Sequence changes in a 70-residue minibinder against an inorganic diphosphatase

The target was inorganic diphosphatase from a member of the Patescibacteria group.

Target sequence: MKAIIEIPKGDNRRRHIKYDKSGFIDLGLIKDTIPVNDGIMPVHYGFIPETLNEKEGDEVDVLILSDRKLNVGQEIEINPIALIRREDEDDKIVATDETRQSIKKWDDIMESEKILIKNFFSHHHKFLAIEDSDNAREYVENSQTVF
Starting binder, the first reference: QPLDIKVSFDGRTYVVRTLKDQRRVFDEVMAQRPKVLDANINGERFIATSPSEMVHVLGLIRKKLEIAEQ

This is the structural model for those sequences.
Amino acid sequence: MKAIIEIPKGDNRRRHIKYDKSGFIDLGLIKDTIPVNDGIMPVHYGFIPETLNEKEGDEVDVLILSDRKLNVGQEIEINPIALIRREDEDDKIVATDETRQSIKKWDDIMESEKILIKNFFSHHHKFLAIEDSDNAREYVENSQTVF
Amino acid sequence: QPLDIKVSFDGRTYVVRTLKDQRRVFDEVMAQRPKVLDANINGERFIATSPSEMVHVLGLIRKKLEIAEQ
């Protein structure tokens, strides 16, 4: 499945990609809302197009484990490996690309990276569960935008 | 800077001042299934003609309101 990058790993700014792909809207420093890791995004972060998280009111979010240098607005092929359930229902897909094929589940991720992800993405709201790749894929399939 | 947000569809215009307003508009869009959504955010105009475009524009509005209400 495909994802679009909003905030590359190592970046410090929140963005919203324009739908016509003409650019992006800068929403300010991550540090102003998430001071963890000095407001630096610890993984590639984006969304899965043509999905809807009805409770959150926007697209399904995804954390992408990749050794590639990725750019804002870049489209990438991903494989879901986990689903993070959050108490506010802003649930996150965890996925890999071709550079991280050995990672098949959450527990395959390096411990230091798991700690960073948990600390960063649970700053405002707690993780309720981390579910497997089958649940992650089913979550995306059940989240397709339908009017 | 104060937010000036207006959303129009199906011949109606909604003034969006709060996250509750944004959620009401989101729910109306999901229920009415309009063919065109016209949003103005601080003078910048966004025209959405598909469900995915509408979700994306409404998501931008929500994010801006979240930041403003911090």

No binding experiment was performed; the structures and the effects described here all came from a computational model.

1. The first variant carried one change, E to Q at position 53. When this change was put into the binder, affinity for the target was predicted to hold, and the reference stayed as it was. E53 sat on the binder's second helix and rested against the target's Y19, a loop residue. Q53 kept that contact. Q is close to E in size but has no charge, so the charge itself probably mattered little beside Y19.

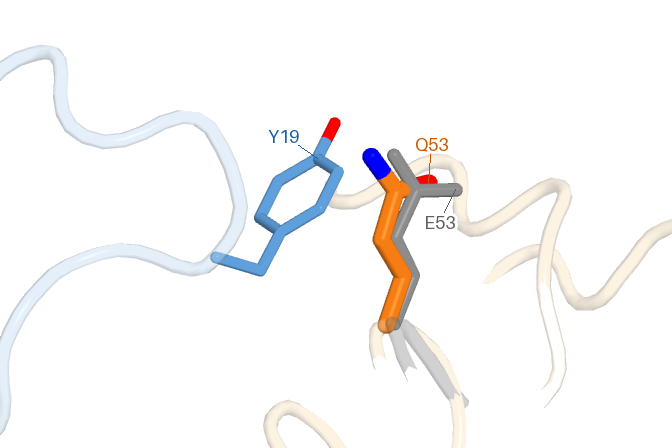
Close-up of E53Q, with the old side chain in gray, the new one in orange and the target's Y19 in blue. These views use one predicted model apiece and draw its polar contacts as dashes; the discussion ignores those that don't recur across predictions.

2. The second variant changed R to E at position 33. Benchmarked against the reference, it was predicted to rank far lower for binding, and the change was dropped. R33 lay in a loop of the binder, against the target's F147. With E33 the model no longer settled on a placement for the binder, so no new contact could be read. The swap replaced a positive charge with a negative one, and the target has several acidic residues in this region, E54 among them; repulsion is a plausible reason, though the lost contact with F147 does not itself show it.

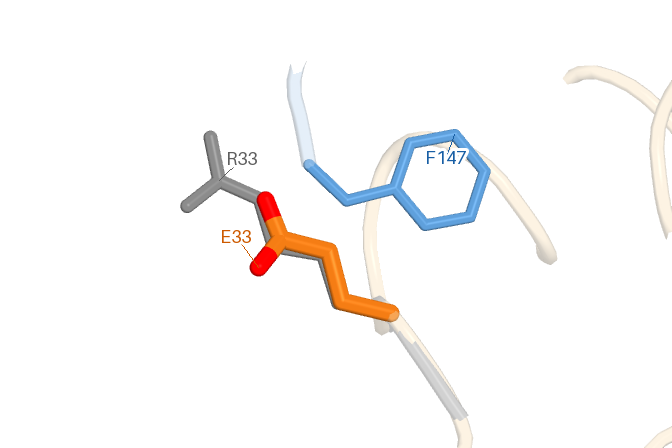
Close-up of R33E, the variant laid onto the earlier design's pose, with the target's F147.

3. The third variant combined R to V at position 23, E to R at position 44 and I to M at position 67. Binding after these changes was predicted to be far weaker, and none was kept. In the reference, the side chain of R23, on the first helix, hydrogen-bonded to the backbone of the target's E54 and K55. E44, on the fourth strand, formed a salt bridge with the target's K18, and I67, on the second helix, lay against the target's R14 and L27. The variant had no dependable docked position. V cannot make the side-chain hydrogen bonds that R23 made, and R44 would set like charges near K18, but the three changes were not separated.

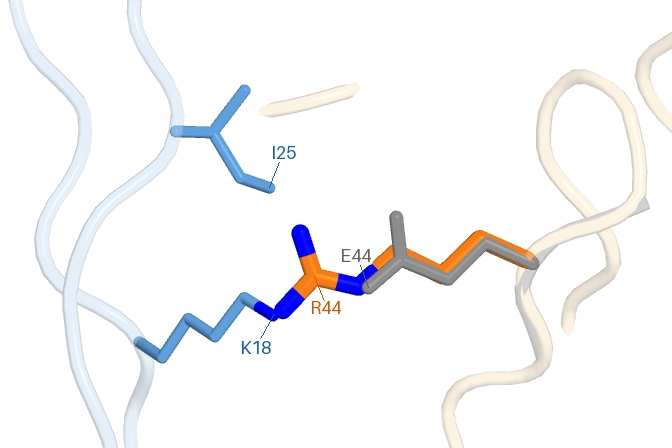
Close-up of E44R, the variant laid onto the earlier design's pose, with the target's K18 and I25.

4. The fourth variant combined R to H at position 62, K to F at position 63 and E to Y at position 66, all on the second helix. When these changes were put into the binder, affinity for the target was predicted to fall steeply, and the reference was retained. R62 had formed salt bridges with the target's E56 and D58 and a side-chain hydrogen bond to the backbone of E56. K63 had paired with the target's E6, hydrogen-bonded to H16 and touched L27. E66 had been an unfavorable neighbor, its negative charge close to that of E56. The variant's pose was too uncertain to read. Losing the positive charge of K63, and weakening that of R62, probably outweighed any relief from removing E66, though the shares cannot be divided.

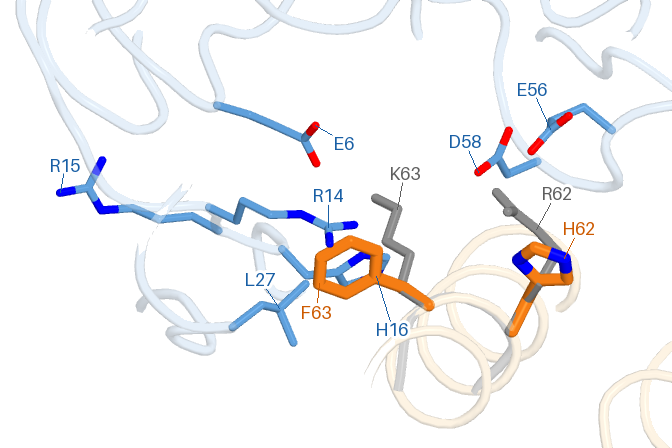
Close-up of K63F and R62H, the variant laid onto the earlier design's pose, with target residues including E6, H16, L27, E56 and D58.

5. The fifth variant combined E to M at position 44, F to L at position 46 and V to A at position 55. Benchmarked against the reference, it was predicted to rank far lower for binding, and it was set aside. E44 and F46 were on the fourth strand, where E44 paired with the target's K18 and F46 covered the target's I25. V55, on the second helix, touched the target's L52 and D58. No reliable arrangement of the complex was predicted for the variant. M44 could not form a salt bridge, and A55 offered less surface than V; either loss, or the change at F46, may have contributed.

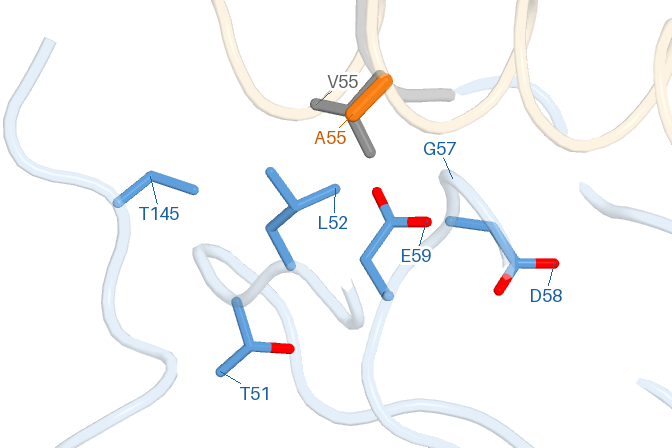
Close-up of V55A, with target residues including L52, G57, D58 and E59.

6. The sixth variant combined V to I at position 29, H to F at position 56 and G to S at position 59. Binding after these changes was predicted to be about the same, and the reference did not move. V29, on the first helix, had touched the target's F147; I29 made no lasting contact, while V55 picked one up with F147. H56, on the second helix, had hydrogen-bonded to H16, I17 and E59 of the target. F56 kept only the hydrogen bond from its own backbone to H16, but lay against H16, I17, K18, Y19 and I25. S59, also on that helix, gained a hydrogen bond to H16, where G59 had made only slight contact. The salt bridge between E44 and the target's K18 disappeared. Gains and losses seem to have balanced, with greater nonpolar contact by F56 perhaps offsetting its lost polar bonds.

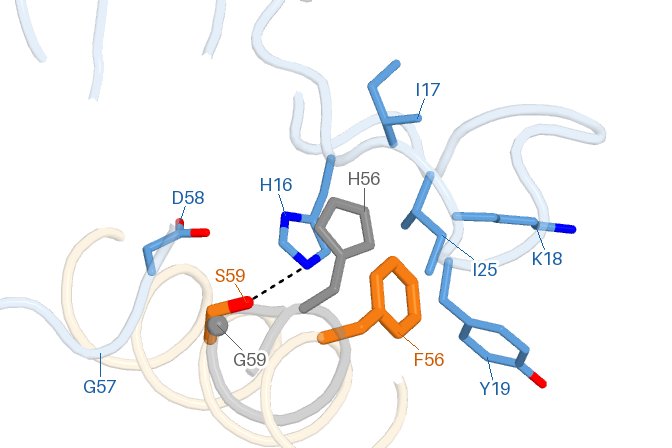
Close-up of H56F and G59S, with target residues including H16, I17, Y19 and D58.

7. The seventh variant combined R to Q at position 33, E to F at position 53 and E to D at position 66. When these changes were put into the binder, affinity for the target was predicted to drop severely, and all three were discarded. In the reference, R33 met the target's F147, E53 met Y19, and E66 stood near the like-charged E56. The modelled complex lost its definition. Q33 removed a positive charge, while D66 kept the negative one close to E56, so the balance of charge may have been poorer; the effect of F53 could not be isolated.

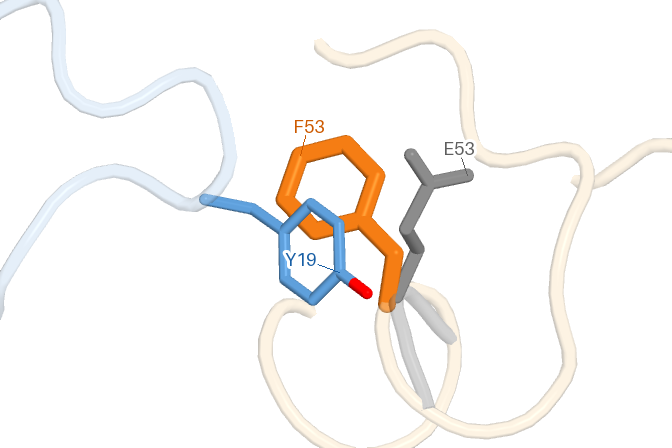
Close-up of E53F, the variant laid onto the earlier design's pose, with the target's Y19.

8. The eighth variant changed I to S at position 67, on the second helix. Benchmarked against the reference, it was predicted to rank lower for binding, and I67 was kept. I67 had lain against the target's R14 and L27. S67 instead hydrogen-bonded to R14 and to the backbone of L27. The new hydrogen bonds evidently did not compensate in the model, probably because the small, polar S gave up nonpolar contact with L27.

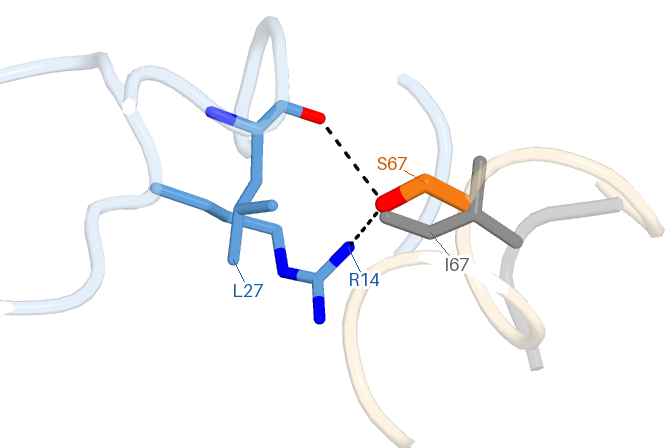
Close-up of I67S, with the target's R14 and L27.

9. The ninth variant changed M to Y at position 54, also on the second helix. Binding after this change was predicted to be far weaker, and M54 remained. M54 had rested against the target's F147. For Y54 the model offered no trustworthy placement. Two aromatic rings might be expected to suit each other, but Y is bulkier and more rigid than M, and probably did not fit the space available.

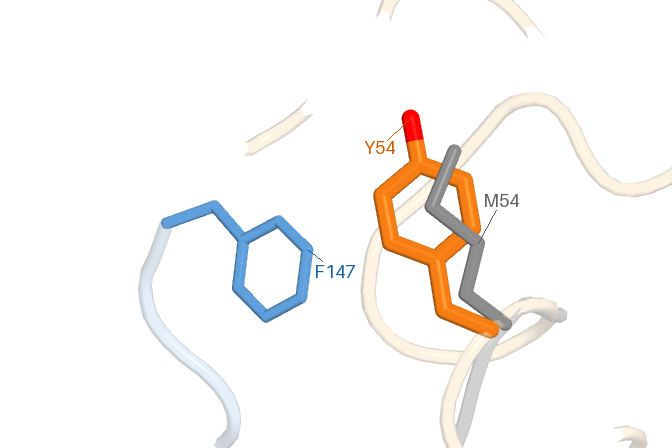
Close-up of M54Y, the variant laid onto the earlier design's pose, with the target's F147.

10. The tenth variant combined F to S at position 46, H to E at position 56 and L to W at position 60. When these changes were put into the binder, affinity for the target was predicted to fall by a large margin, and the reference stood. F46 had covered the target's I25, and L60, on the second helix, had touched H16 and I25. H56 had bonded to H16, I17 and E59, and had also touched Y19 and F47. None of these contacts could be confirmed in the variant. S46 removed nonpolar surface and E56 brought a negative charge towards the target's E59, both plausible costs, but this variant alone could not rank them against W60.

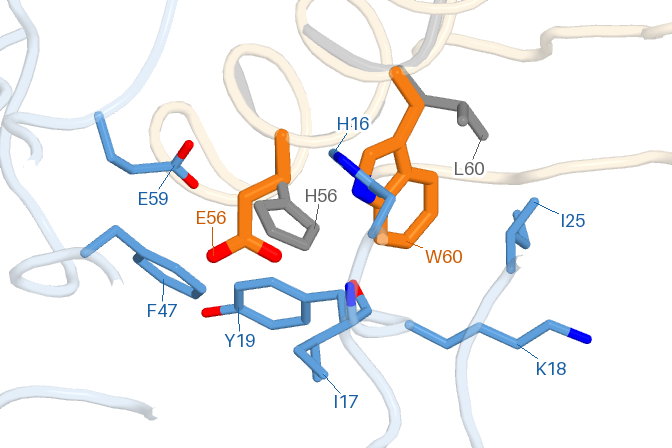
Close-up of H56E and L60W, the variant laid onto the earlier design's pose, with target residues including H16, Y19, I25 and E59.

11. The eleventh variant combined M to K at position 30, R to K at position 33 and E to K at position 66. Benchmarked against the reference, it was predicted to rank higher for binding, and it became the new reference with all three changes. M30, on the first helix, had touched the target's F147; K30 kept that contact and added a salt bridge with E54. K33 stayed against F147 as R33 had. K66 replaced a like-charge clash with a salt bridge to E56, and V55 also gained contact with F147. The added positive charge probably suited this acidic part of the target, although the three changes were not tested singly.

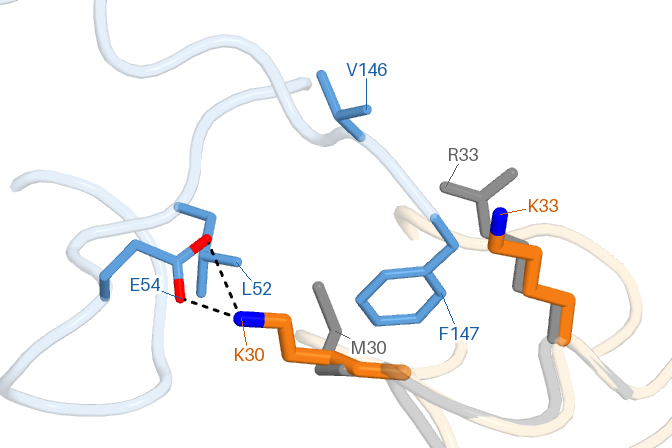
Close-up of M30K and R33K, with the target's L52, E54, V146 and F147.

12. The twelfth variant changed V to T at position 29, on the first helix. Binding after this change was predicted to be weaker, and V29 was kept. Both V29 and T29 touched the target's F147, and F26 gained contact with F147 as well, so the list of contacts does not account for the loss. T is about the size of V but carries a polar hydroxyl, which may be less at ease beside an aromatic ring.

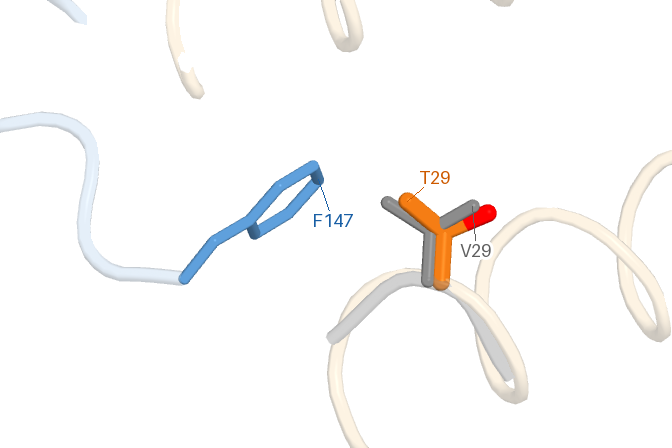
Close-up of V29T, with the target's F147.

13. The thirteenth variant changed I to V at position 47, on the fourth strand. When this change was put into the binder, affinity for the target was predicted to fall, and I47 was kept. The backbone of I47 had hydrogen-bonded to the target's Y19, and V47 made no lasting contact. Since a side-chain change does not remove the backbone's ability to bond, the slightly smaller V may have let the strand shift.

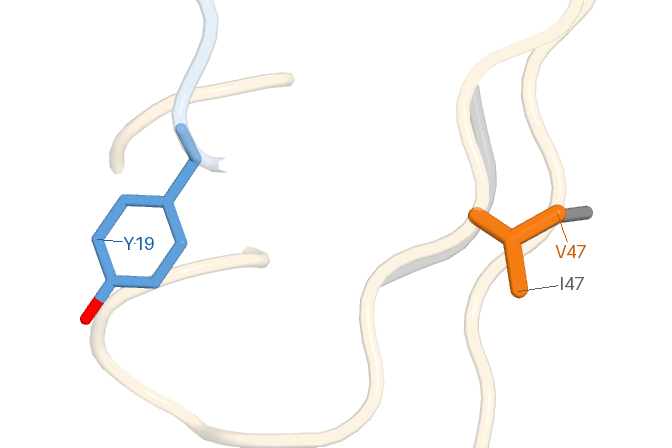
Close-up of I47V, with the target's Y19.

14. The fourteenth variant changed L to W at position 60, this time alone. Benchmarked against the reference, it was predicted to rank far lower for binding, and L60 was kept. L60 had touched the target's H16 and I25; with W60 the predicted complex was no longer well defined. W is much larger than L, and probably could not be accommodated there. The change was therefore damaging without the two that had accompanied it earlier.

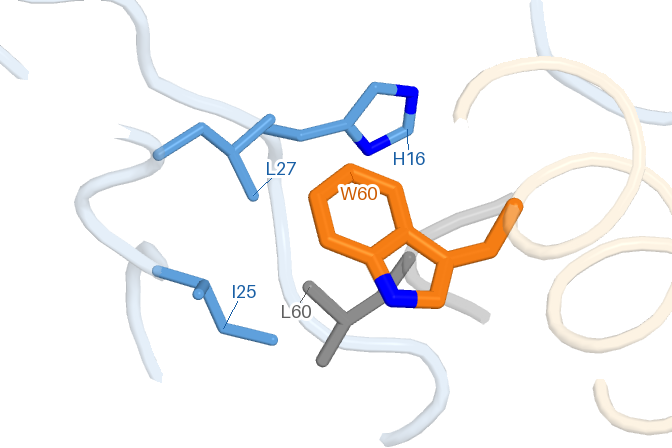
Close-up of L60W, with the target's H16, I25 and L27.

15. The fifteenth variant changed Q to R at position 22, on the first helix. Binding after this change was predicted to be stronger, and R22 was carried forward in the new reference. Q22 had made no lasting contact with the target. The side chain of R22 hydrogen-bonded to the backbone of E56 and G57 and lay against G57. R62 gained a salt bridge with D58, while K66 lost its salt bridge with E56 and S52 lost contact with E50. The longer, positively charged R probably reached an acidic stretch that Q22 had left unused.

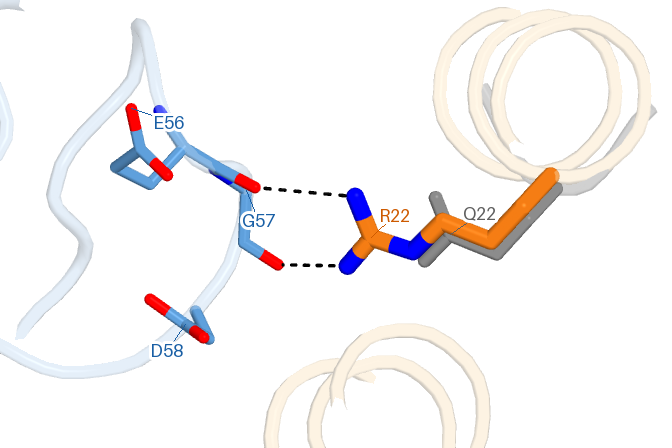
Close-up of Q22R, with the target's E56, G57 and D58.

16. The sixteenth variant changed R to K at position 62, on the second helix. When this change was put into the binder, affinity for the target was predicted to rise, and K62 was adopted. K62 kept the salt bridges with the target's E56 and D58, but not the packing of R62 against E56. Around it, K66 regained its salt bridge with E56, K63 gained a side-chain hydrogen bond to the backbone of R15, and S52 touched Y19. K preserved the charge, and the benefit may have come from these neighbors.

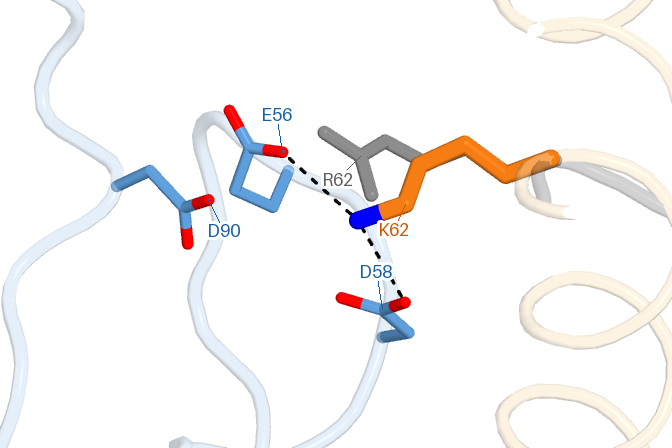
Close-up of R62K, with the target's E56, D58 and D90.

The last variant was the overall best. It differed from the starting binder by Q22R, M30K, R33K, R62K and E66K, and was predicted to bind far more strongly.

Final binder: QPLDIKVSFDGRTYVVRTLKDRRRVFDEVKAQKPKVLDANINGERFIATSPSEMVHVLGLIKKKLKIAEQ

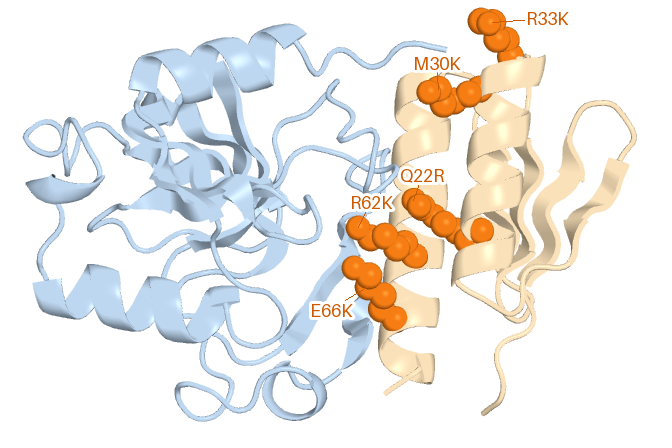
The whole final complex, with the target in pale blue, the binder in pale orange and the side chains that differ from the start as orange spheres.

What this target wants from a binder

The predictions favored positive side chains facing the target's acidic loop, E54 to E59. R at position 22 was supported by a test of its own, as was K over R at position 62. K at positions 30 and 66 made fitting salt bridges, but arrived together with K33, so their separate worth is unknown. At position 33, R and K were both compatible with good predictions, whereas E alone was very damaging. R23 and K63 also appeared to carry polar contacts, with the target's loop backbone and with E6 and H16 respectively, though they were only ever changed in company.

Elsewhere the predictions favored nonpolar side chains of the right size. L60 beside H16 and I25, and M54 beside F147, did not tolerate large aromatic replacements. I67 against L27 was better than a small polar S, V29 near F147 was better than T, and I47 was better than V. F46 over I25 is probably worth keeping, but it was never tested alone.

Position 53 was more permissive, since E and Q were predicted to be equal. H56 made many contacts, yet F was tolerated there alongside two other changes. The salt bridge from E44 to K18 looked sensible, but its loss in that same variant did not lower the prediction. The main things to avoid were negative charge facing the acidic loop, oversized side chains at positions 54 and 60, and polar replacements at nonpolar contacts, even those that form new hydrogen bonds.